Interviewer: The target is a DUF1330 domain-containing protein from Pseudomonadota: MSDKVYVIANFEISNSEEFRNYEKGFFGILKKHGGEFITFDDTPEKIEGEELKGRVAMWTFNSKNEFDSWYNDEEYQKLSKDHRHPNSVMHNLSVIKSLG

The starting binder is an antibody Fv: VH: EVQLVESGPALVKPTQTLTLTCSFSGFSLSFIQLEASWIRQPPGKALEWLALIEEIFRKDYITYSSSLKTRLTISKDTSKSQVVLTMTNMDPVDTATYYCARVRYNSIDSDDAAELWGRGTLVTVSS VL: QPVLTQPPSASGTPGQRVTISCSGSSSNKGIDGVSWYQQVPGTAPKLLIYGNNKRPSGVPDRFSGSKSATSASLAISGLQSEDEADYYCAAWESDDGDALVFGGGTKLTVL

Predicted structure:
């Protein structure tokens, strides 16, 4: 029985060099909270509907509680404030339940 | 368990090109995050960093020792779980044990370090 | 070429505390991300300290690291005979991008 949740993000990167500092720190903090990266695509192919803008990325946590601990982690918030927020435009960041 | 193994020639003549391969085992080379470095140590002397290759989100970043960069090329072959170093115009002063290492990745506190080392391979440059 | 300076040798007796210093070559350049490596002769280096003062799993807490703006120190408390080895500091150069620089090494003798 899994309480696993999936995280989906769609965002545009405006300063790739500075955003790389966010990317370099992302995985260590993700692992700290039991998260696992699934995939990303910088050029998703539109089939129907509104076009996604920029990168789509997906990762997972074993539960919503672990997502909350990651998102509210002071190290993550500093990484995000310093390198993600000023260098990207977030179009969607969502948590999705697993089928269990 | 994760292991790194260096392979290449034990003996090289002056002016020849050295090619060294670092093979990773027990570790999936995810193109999400890969960091590998080459370091050498002449007999009885200090460690000397040579090159770093970082891949994250399918973008490669390569840094070379400033004093040696015209002689060095680092690349990766993810299908073989390998990182390759090429060093041109070898000279007897380049005789050393060559190590590959996996670098710990974290940009927040500058925590990068060579966390896992291969056993090293001795390369002797002699005529 | 940036240089990290270490004393070439150090010594102590079992049970003592020994410190090994690591100093940067420029007063206007800080060192950061300091790591320390132990190398028993004939073997590959082993990571002891990363991020200035953090220990990887499996490294005894008698090894500790500290840092000031331009220097760093490795301390070994409760010195043991198996601590006899070469010790290297390393740091990233902030002015030249992400370049890893090693110190000259310190040979620790346990008397």
């Amino acid at each position: 029985m899994s309480d696993k949740v999936y995280v989906i993000a769609n965002f545009e990167i405006s300063n790739s060099e500075e955003f790389r500092n966010y990317e370099k720190g992302f995985f260590g903090i993700l692992k700290k909270h039991g998260g696992e990266f699934i995939t990303f695509d910088d050029t998703p192919e539109k089939i129907e509907g509104e076009e996604l803008k920029g990168r789509v990325a997906m990762w997972t946590f074993n539960s919503k509680n672990e997502f909350d601990s990651w998102y509210n982690d002071e190290e993550y918030q500093k990484l995000s404030k310093d390198h993600r927020h000023p260098n990207s435009v977030m179009h969607n960041l969502s948590v999705i339940k697993s089928l269990g | 368990e994760v292991q790194l193994v260096e392979s290449g020639p034990a003996l090289v003549k002056p002016t020849q090109t050295l090619t060294l391969t670092c093979s990773f085992s027990g570790f999936s080379l995810s193109f999400i995050q890969l960091e590998a470095s080459w370091i050498r140590q002449p007999p009885g002397k200090a460690l000397e960093w040579l090159a770093l290759i970082e891949e994250i989100f399918r973008k490669d970043y390569i840094t070379y020792s400033s004093s040696l960069k015209t002689r060095l090329t680092i690349s990766k072959d993810t299908s073989k779980s390998q990182v390759v170093l090429t060093m041109t115009n070898m000279d007897p002063v380049d005789t050393a044990t060559y190590y590959c290492a996996r670098v710990r990745y974290n940009s927040i506190d500058s925590d990068d370090a060579a966390e896992l080392w291969g056993r090293g391979t001795l390369v002797t440059v002699s005529s | 070429q940036p240089v990290l300076t270490q004393p070439p040798s150090a010594s102590g007796t079992p049970g003592q505390r020994v410190t090994i210093s690591c100093s940067g070559s420029s007063s206007n350049k800080g060192i950061d991300g300091v790591s320390w490596y132990q190398q028993v002769p004939g073997t590959a280096p082993k990571l002891l300290i990363y991020g200035n003062n953090k220990r990887p799993s499996g490294v005894p807490d008698r090894f500790s690291g500290s840092k000031s703006a331009t220097s760093a120190s490795l301390a070994i408390s409760g010195l043991q005979s198996e601590d006899e080895a070469d010790y290297y500091c390393a740091a990233w150069e902030s002015d030249d991008g992400d370049a890893l620089v090693f110190g000259g090494g310190t040979k620790l003798t346990v008397l």

Where do they meet?

Designer: The VH loops cover the target's helical residues Arg20, Glu23, Lys24 and Phe27, strand residues Phe37, Phe40 and Arg55, and a helical patch around Glu75. Binder residues carry VH or VL and are numbered sequentially along each chain; unmarked residues are the target's. All structures and outcomes here are computed, and none is confirmed by experiment.

Interviewer: What about VH I56L+K59V+Y61D+Y105R?

Designer: In CDR-H2, VH Ile56 contacts Arg20, Glu23 and Lys24, VH Lys59 sits near like-charged Arg55, and VH Tyr61 meets Arg20. In CDR-H3, VH Tyr105 hydrogen-bonds to Lys24's backbone. The combination is predicted to be harmless but no improvement, so the incumbent stays. VH Asp61 forms salt bridges with Arg20 and Lys24, while VH Arg105 disengages and VH Glu54 loses its Lys24 salt bridge. Gains and losses may cancel.

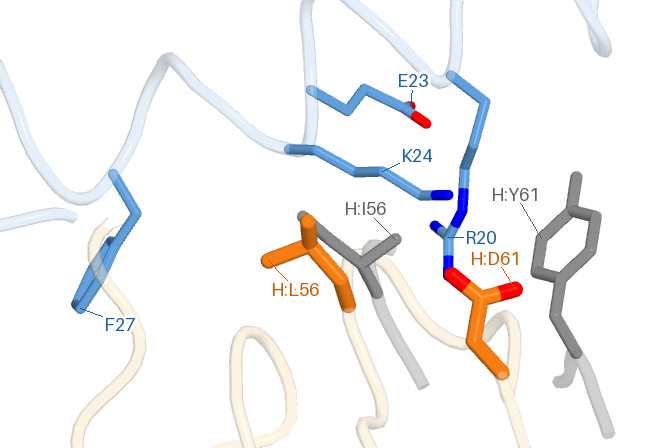
VH I56L and Y61D near Arg20, Glu23, Lys24 and Phe27, with old side chains gray, new ones orange and target residues blue. In every panel, a dashed line is a polar contact in that particular model; some don't hold up in repeat predictions, and the text doesn't count them.

Interviewer: And VH Q33L+I56Q+Y61Q+S107F?

Designer: Besides the CDR-H2 contacts at VH Ile56 and VH Tyr61, this alters VH Gln33, against Phe27, and VH Ser107, against Lys24 and Gly25. Predicted affinity decreases sharply. No reliable binding arrangement emerges, and no single substitution can be blamed.

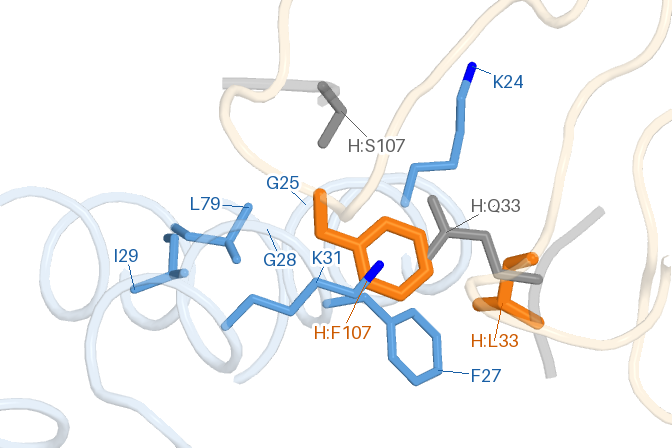
VH S107F and Q33L overlaid on the earlier pose, near Lys24, Gly25, Phe27 and Ile29.

Interviewer: What does VH E55D+S110Y do?

Designer: Neither original residue has a steady target contact. The pair is predicted to stabilize the complex and becomes the incumbent. VH Tyr110 hydrogen-bonds to Asp82 and rests against His83, and VH Gln33 takes over from VH Tyr105 in bonding to Lys24's backbone. Tyrosine's longer reach is the likely benefit, since VH Asp55 stays out of contact, though neither is tested alone.

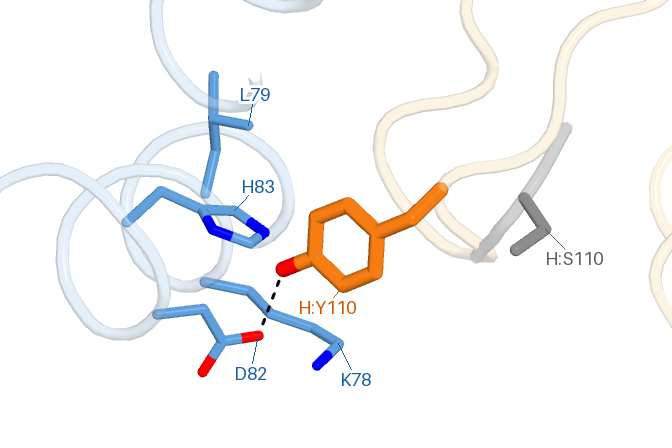
VH S110Y, with the old binder overlaid on the new pose, near Lys78, Leu79, Asp82 and His83.

Interviewer: How about VH R58E+K59T+Y61S+Y110S?

Designer: VH Arg58 lies against Phe40, VH Lys59 near Arg55, VH Tyr61 against Arg20, and VH Tyr110 against Asp82 and His83. This variant is expected to be a weaker binder. VH Glu58 keeps Phe40 and VH Thr59 gains a backbone hydrogen bond with Arg20, but both serines make little or no contact, and VH Asp112 loses a salt bridge with Lys24. Removing the two rings plausibly contributes.

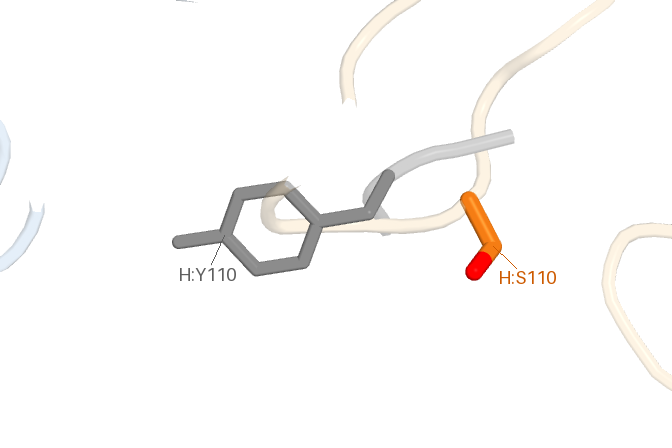
VH Y110S, with the old binder overlaid on the new pose and no target residue close enough to draw.

Interviewer: What happens with VH F31S?

Designer: VH Phe31, in CDR-H1, has no steady target contact. The substitution is predicted to be harmful. Serine makes no contact either, but VH Gln33 loses its hydrogen bond to Lys24, so the ring may support the loop's shape.

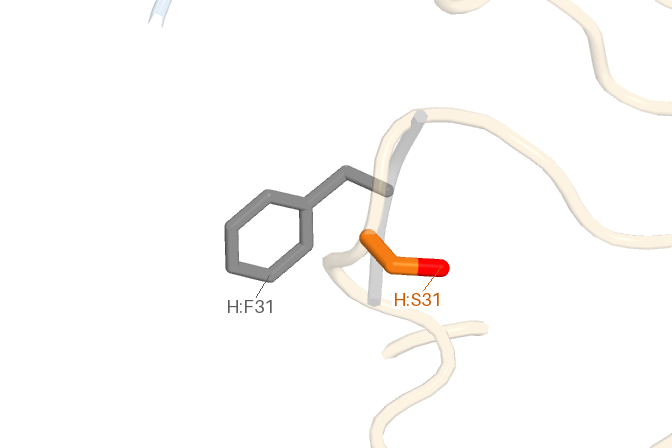
VH F31S, with no target residue close enough to draw.

Interviewer: And VH I32S+R58K+Y61R+Y105A?

Designer: In the incumbent, VH Ile32 nestles against Phe27, Phe37 and Phe40. VH Arg58 meets Phe40, VH Tyr61 meets Arg20, and VH Tyr105 covers Lys24 and Gly25. The set is predicted to destabilize the complex severely. Its placement becomes uncertain, perhaps because so much nonpolar surface disappears.

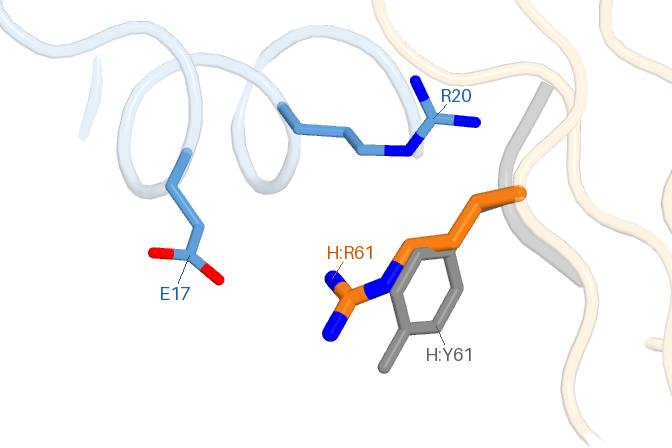
VH Y61R overlaid on the earlier pose, near Glu17 and Arg20.

Interviewer: What of VH I32P+R58G+S107T+Y110F?

Designer: This changes the same aromatic contacts at VH Ile32 and VH Arg58, plus hydrogen bonds from VH Ser107 to Glu75 and VH Tyr110 to Asp82. It is expected to reduce affinity greatly, and the pose is unresolved. Proline and glycine could disturb the loops, and phenylalanine lacks tyrosine's hydroxyl, but these effects cannot be separated.

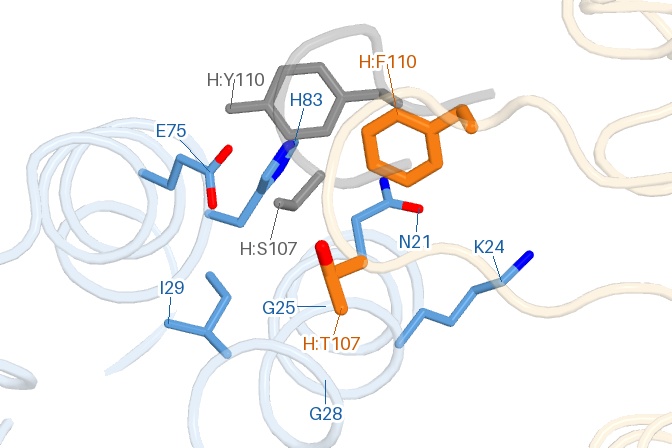
VH Y110F and S107T near Lys24, Gly25, Glu75 and His83.

Interviewer: How does VH F57I fare?

Designer: VH Phe57 sits among Glu23, Phe27, Phe37, Phe40 and Arg55. Predicted affinity decreases steeply, leaving no trustworthy pose. Isoleucine is also hydrophobic, so this pocket probably needs the size and flat face of a ring.

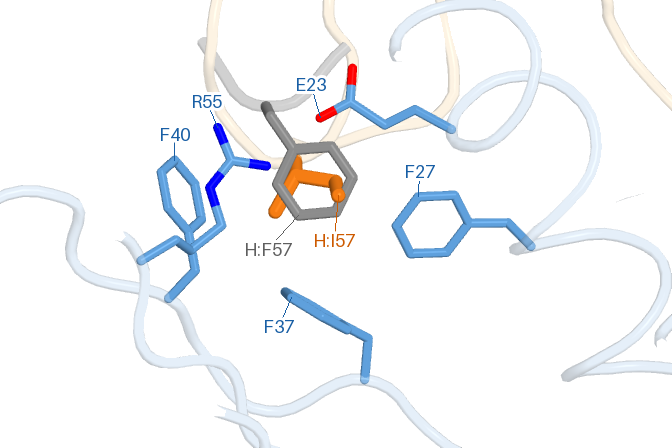
VH F57I among Glu23, Phe27, Phe37, Phe40 and Arg55.

Interviewer: And VH I32Y+K59R+S107T+I108S?

Designer: VH Ile32 contacts the phenylalanine cluster, VH Lys59 neighbours Arg55, and VH Ser107 and VH Ile108 engage Glu75. The prediction is a weaker binder. VH Arg59 gains a salt bridge with Glu23 and VH Ser108 hydrogen-bonds to Glu75, but VH Thr107 loses its Glu75 bond, VH Tyr32 misses Phe40, and VH Gln33 loses its Lys24 bond. The new polar contacts apparently fail to compensate.

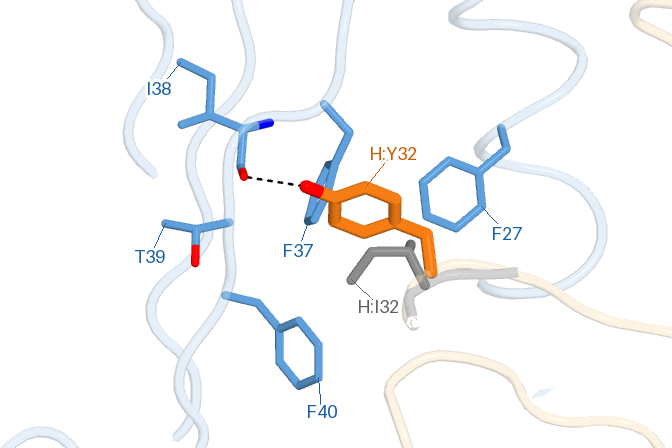
VH I32Y near Phe27, Phe37 and Phe40.

Interviewer: What about VH Y105F?

Designer: VH Tyr105 lies over Lys24 and Gly25. Predicted affinity is essentially unchanged, and the incumbent stays. Phenylalanine only grazes Lys24, while VH Ser107 gains a hydrogen bond to Asn21's backbone. The tyrosine hydroxyl seems dispensable.

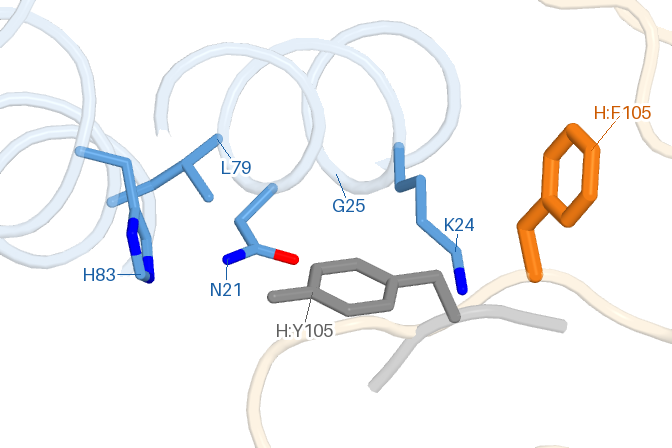
VH Y105F near Asn21, Lys24 and Gly25.

Interviewer: And VH Q33Y+I56D?

Designer: VH Gln33 touches Phe27 and bonds to Lys24's backbone; VH Ile56 leans on Glu23 and Lys24. The pair is predicted to be very harmful, with no dependable docking. Aspartate could repel Glu23, or tyrosine could crowd Phe27.

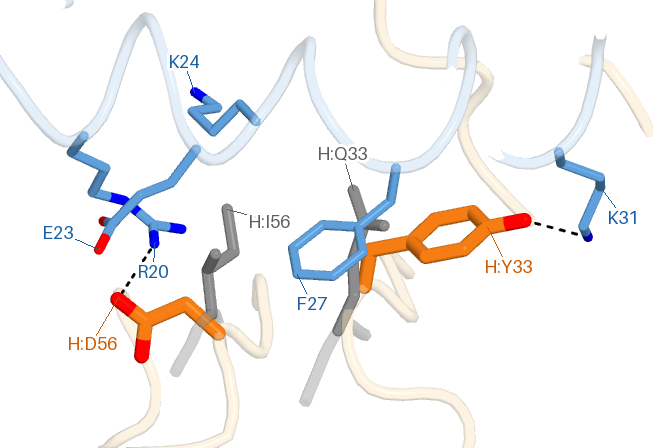
VH Q33Y and I56D near Arg20, Glu23, Lys24 and Phe27.

Interviewer: What does VH I108K do?

Designer: VH Ile108 rests against Glu75. The substitution is expected to reduce affinity. Despite its opposite charge, lysine finds no steady partner, and the pose shifts. Isoleucine's compact shape may help seat the loop.

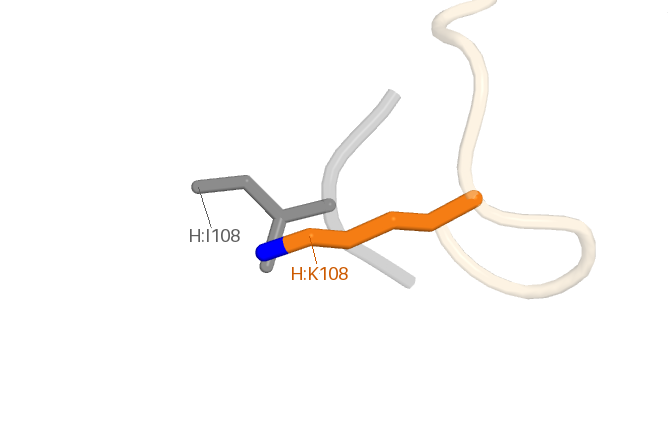
VH I108K, with the old binder overlaid on the new pose and no target residue close enough to draw.

Interviewer: And VH I32S by itself?

Designer: VH Ile32 contacts Phe27, Phe37 and Phe40. The variant is expected to be a far weaker binder, and its position is unclear. Small, polar serine probably leaves those rings uncovered. This alone could explain the earlier combination containing it.

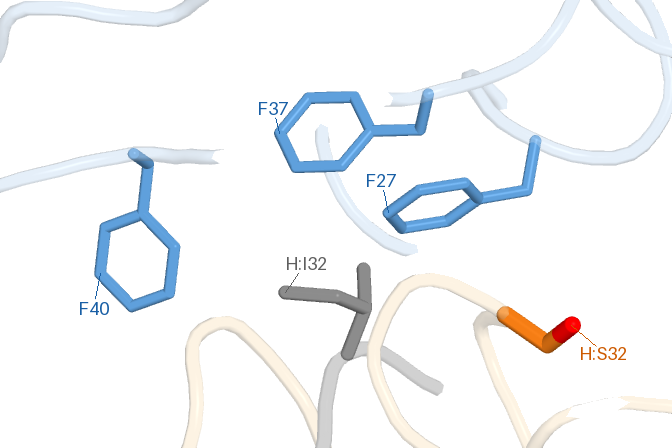
VH I32S overlaid on the earlier pose, near Phe27, Phe37 and Phe40.

Interviewer: How about VH Q33L+F57T+S107G+Y110S?

Designer: VH Phe57 fills the aromatic pocket, while VH Gln33, VH Ser107 and VH Tyr110 hydrogen-bond to Lys24, Glu75 and Asp82, respectively. The changes are predicted to destabilize the complex badly, and no credible pose remains. Losing the VH Phe57 ring may suffice, given the isoleucine result.

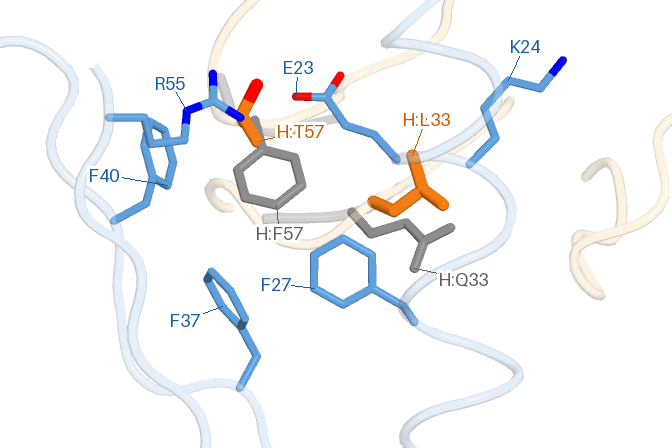
VH F57T and Q33L near Lys24, Phe27, Phe37, Phe40 and Arg55.

Interviewer: What about VH Q33V+E35M with VL K54R+D98N?

Designer: VH Gln33 engages Lys24 and Phe27, VH Glu35 brushes Lys24, and neither VL residue has a steady target contact. Predicted affinity increases, making this the incumbent. VH Val33 and VH Met35 touch the target only lightly, and the VL replacements stay clear. VH Tyr110 gains a hydrogen bond to Lys78, while VH Phe57 loses Phe27. These contacts do not clearly explain the gain.

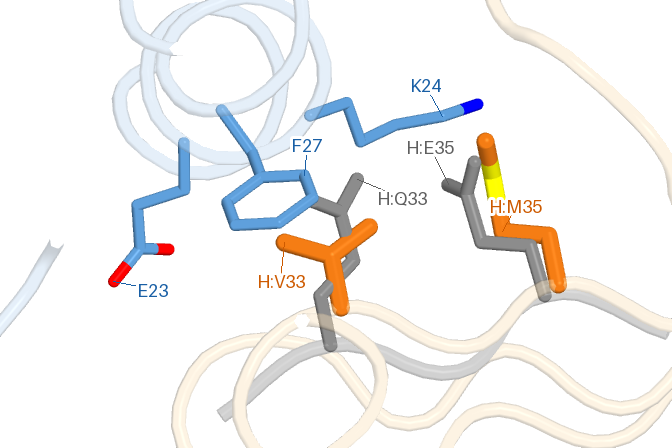
VH Q33V and E35M near Glu23, Lys24 and Phe27.

Interviewer: And VH L29F?

Designer: VH Leu29, in CDR-H1, makes no steady target contact. Phenylalanine is predicted to be harmful there. It makes none either, so the contacts offer no explanation; extra bulk might distort the loop.

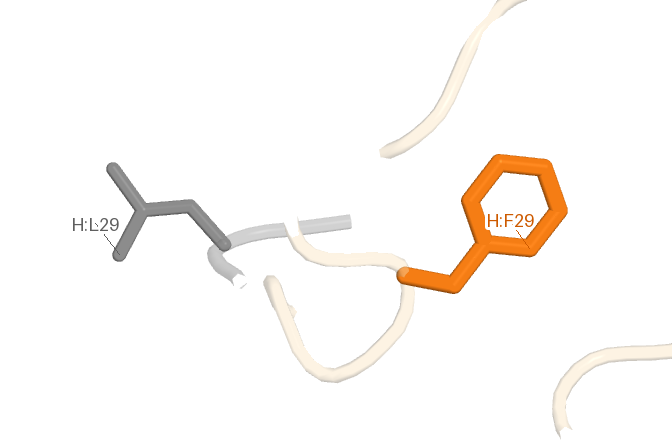
VH L29F, with the old binder overlaid on the new pose and no target residue close enough to draw.

Interviewer: What happens with VH I32L?

Designer: In this incumbent, VH Ile32 touches only Phe37. The substitution is expected to enhance affinity and is carried forward. Leucine reaches Phe27, Phe37 and Phe40, and VH Phe57 regains Phe27. Branching farther from the backbone probably fits the cluster better while remaining hydrophobic.

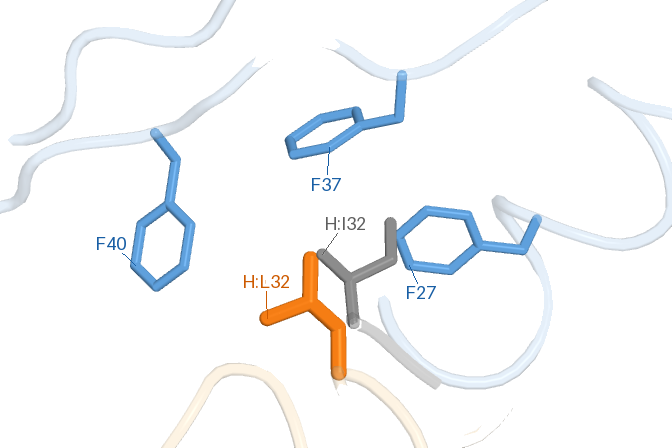
VH I32L against Phe27, Phe37 and Phe40.

Interviewer: Which design is best overall?

Designer: That one, carrying VH I32L+Q33V+E35M+E55D+S110Y and VL K54R+D98N. Its modelled interface is confident, and it is expected to be a much stronger binder than the start.

Its sequence is: VH: EVQLVESGPALVKPTQTLTLTCSFSGFSLSFLVLMASWIRQPPGKALEWLALIEDIFRKDYITYSSSLKTRLTISKDTSKSQVVLTMTNMDPVDTATYYCARVRYNSIDYDDAAELWGRGTLVTVSS VL: QPVLTQPPSASGTPGQRVTISCSGSSSNKGIDGVSWYQQVPGTAPKLLIYGNNRRPSGVPDRFSGSKSATSASLAISGLQSEDEADYYCAAWESDDGNALVFGGGTKLTVL

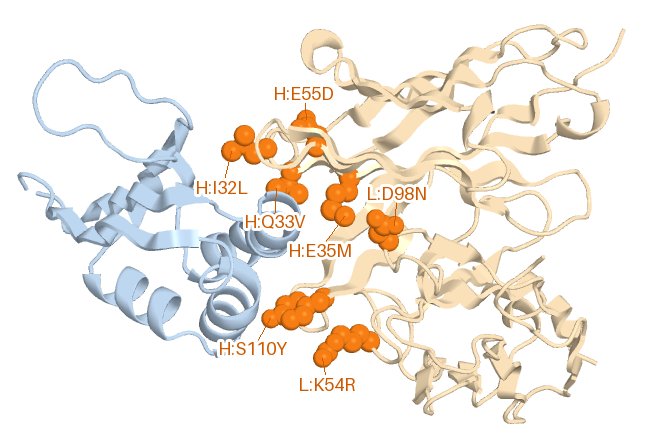
The final complex, with the target pale blue, the binder pale orange and side chains that differ from the start as orange spheres.

Interviewer: So what does this target want?

Designer: The predictions favor hydrophobic coverage of Phe27, Phe37 and Phe40, with leucine at VH 32 and an aromatic ring at VH 57. They also favor isoleucine over lysine at VH 108 beside Glu75 and, less directly, tyrosine at VH 110 reaching Lys78, Asp82 and His83. In the final model, acidic VH Glu54 pairs with Arg20 and Lys24, and VH Asp112 with Lys24. VH 105 accepts tyrosine or phenylalanine.

They argue against serine at VH 32, losing the VH 57 ring, and assuming that an opposite charge will find its partner. Even VH Leu29 and VH Phe31, which make no steady target contact, appear worth preserving.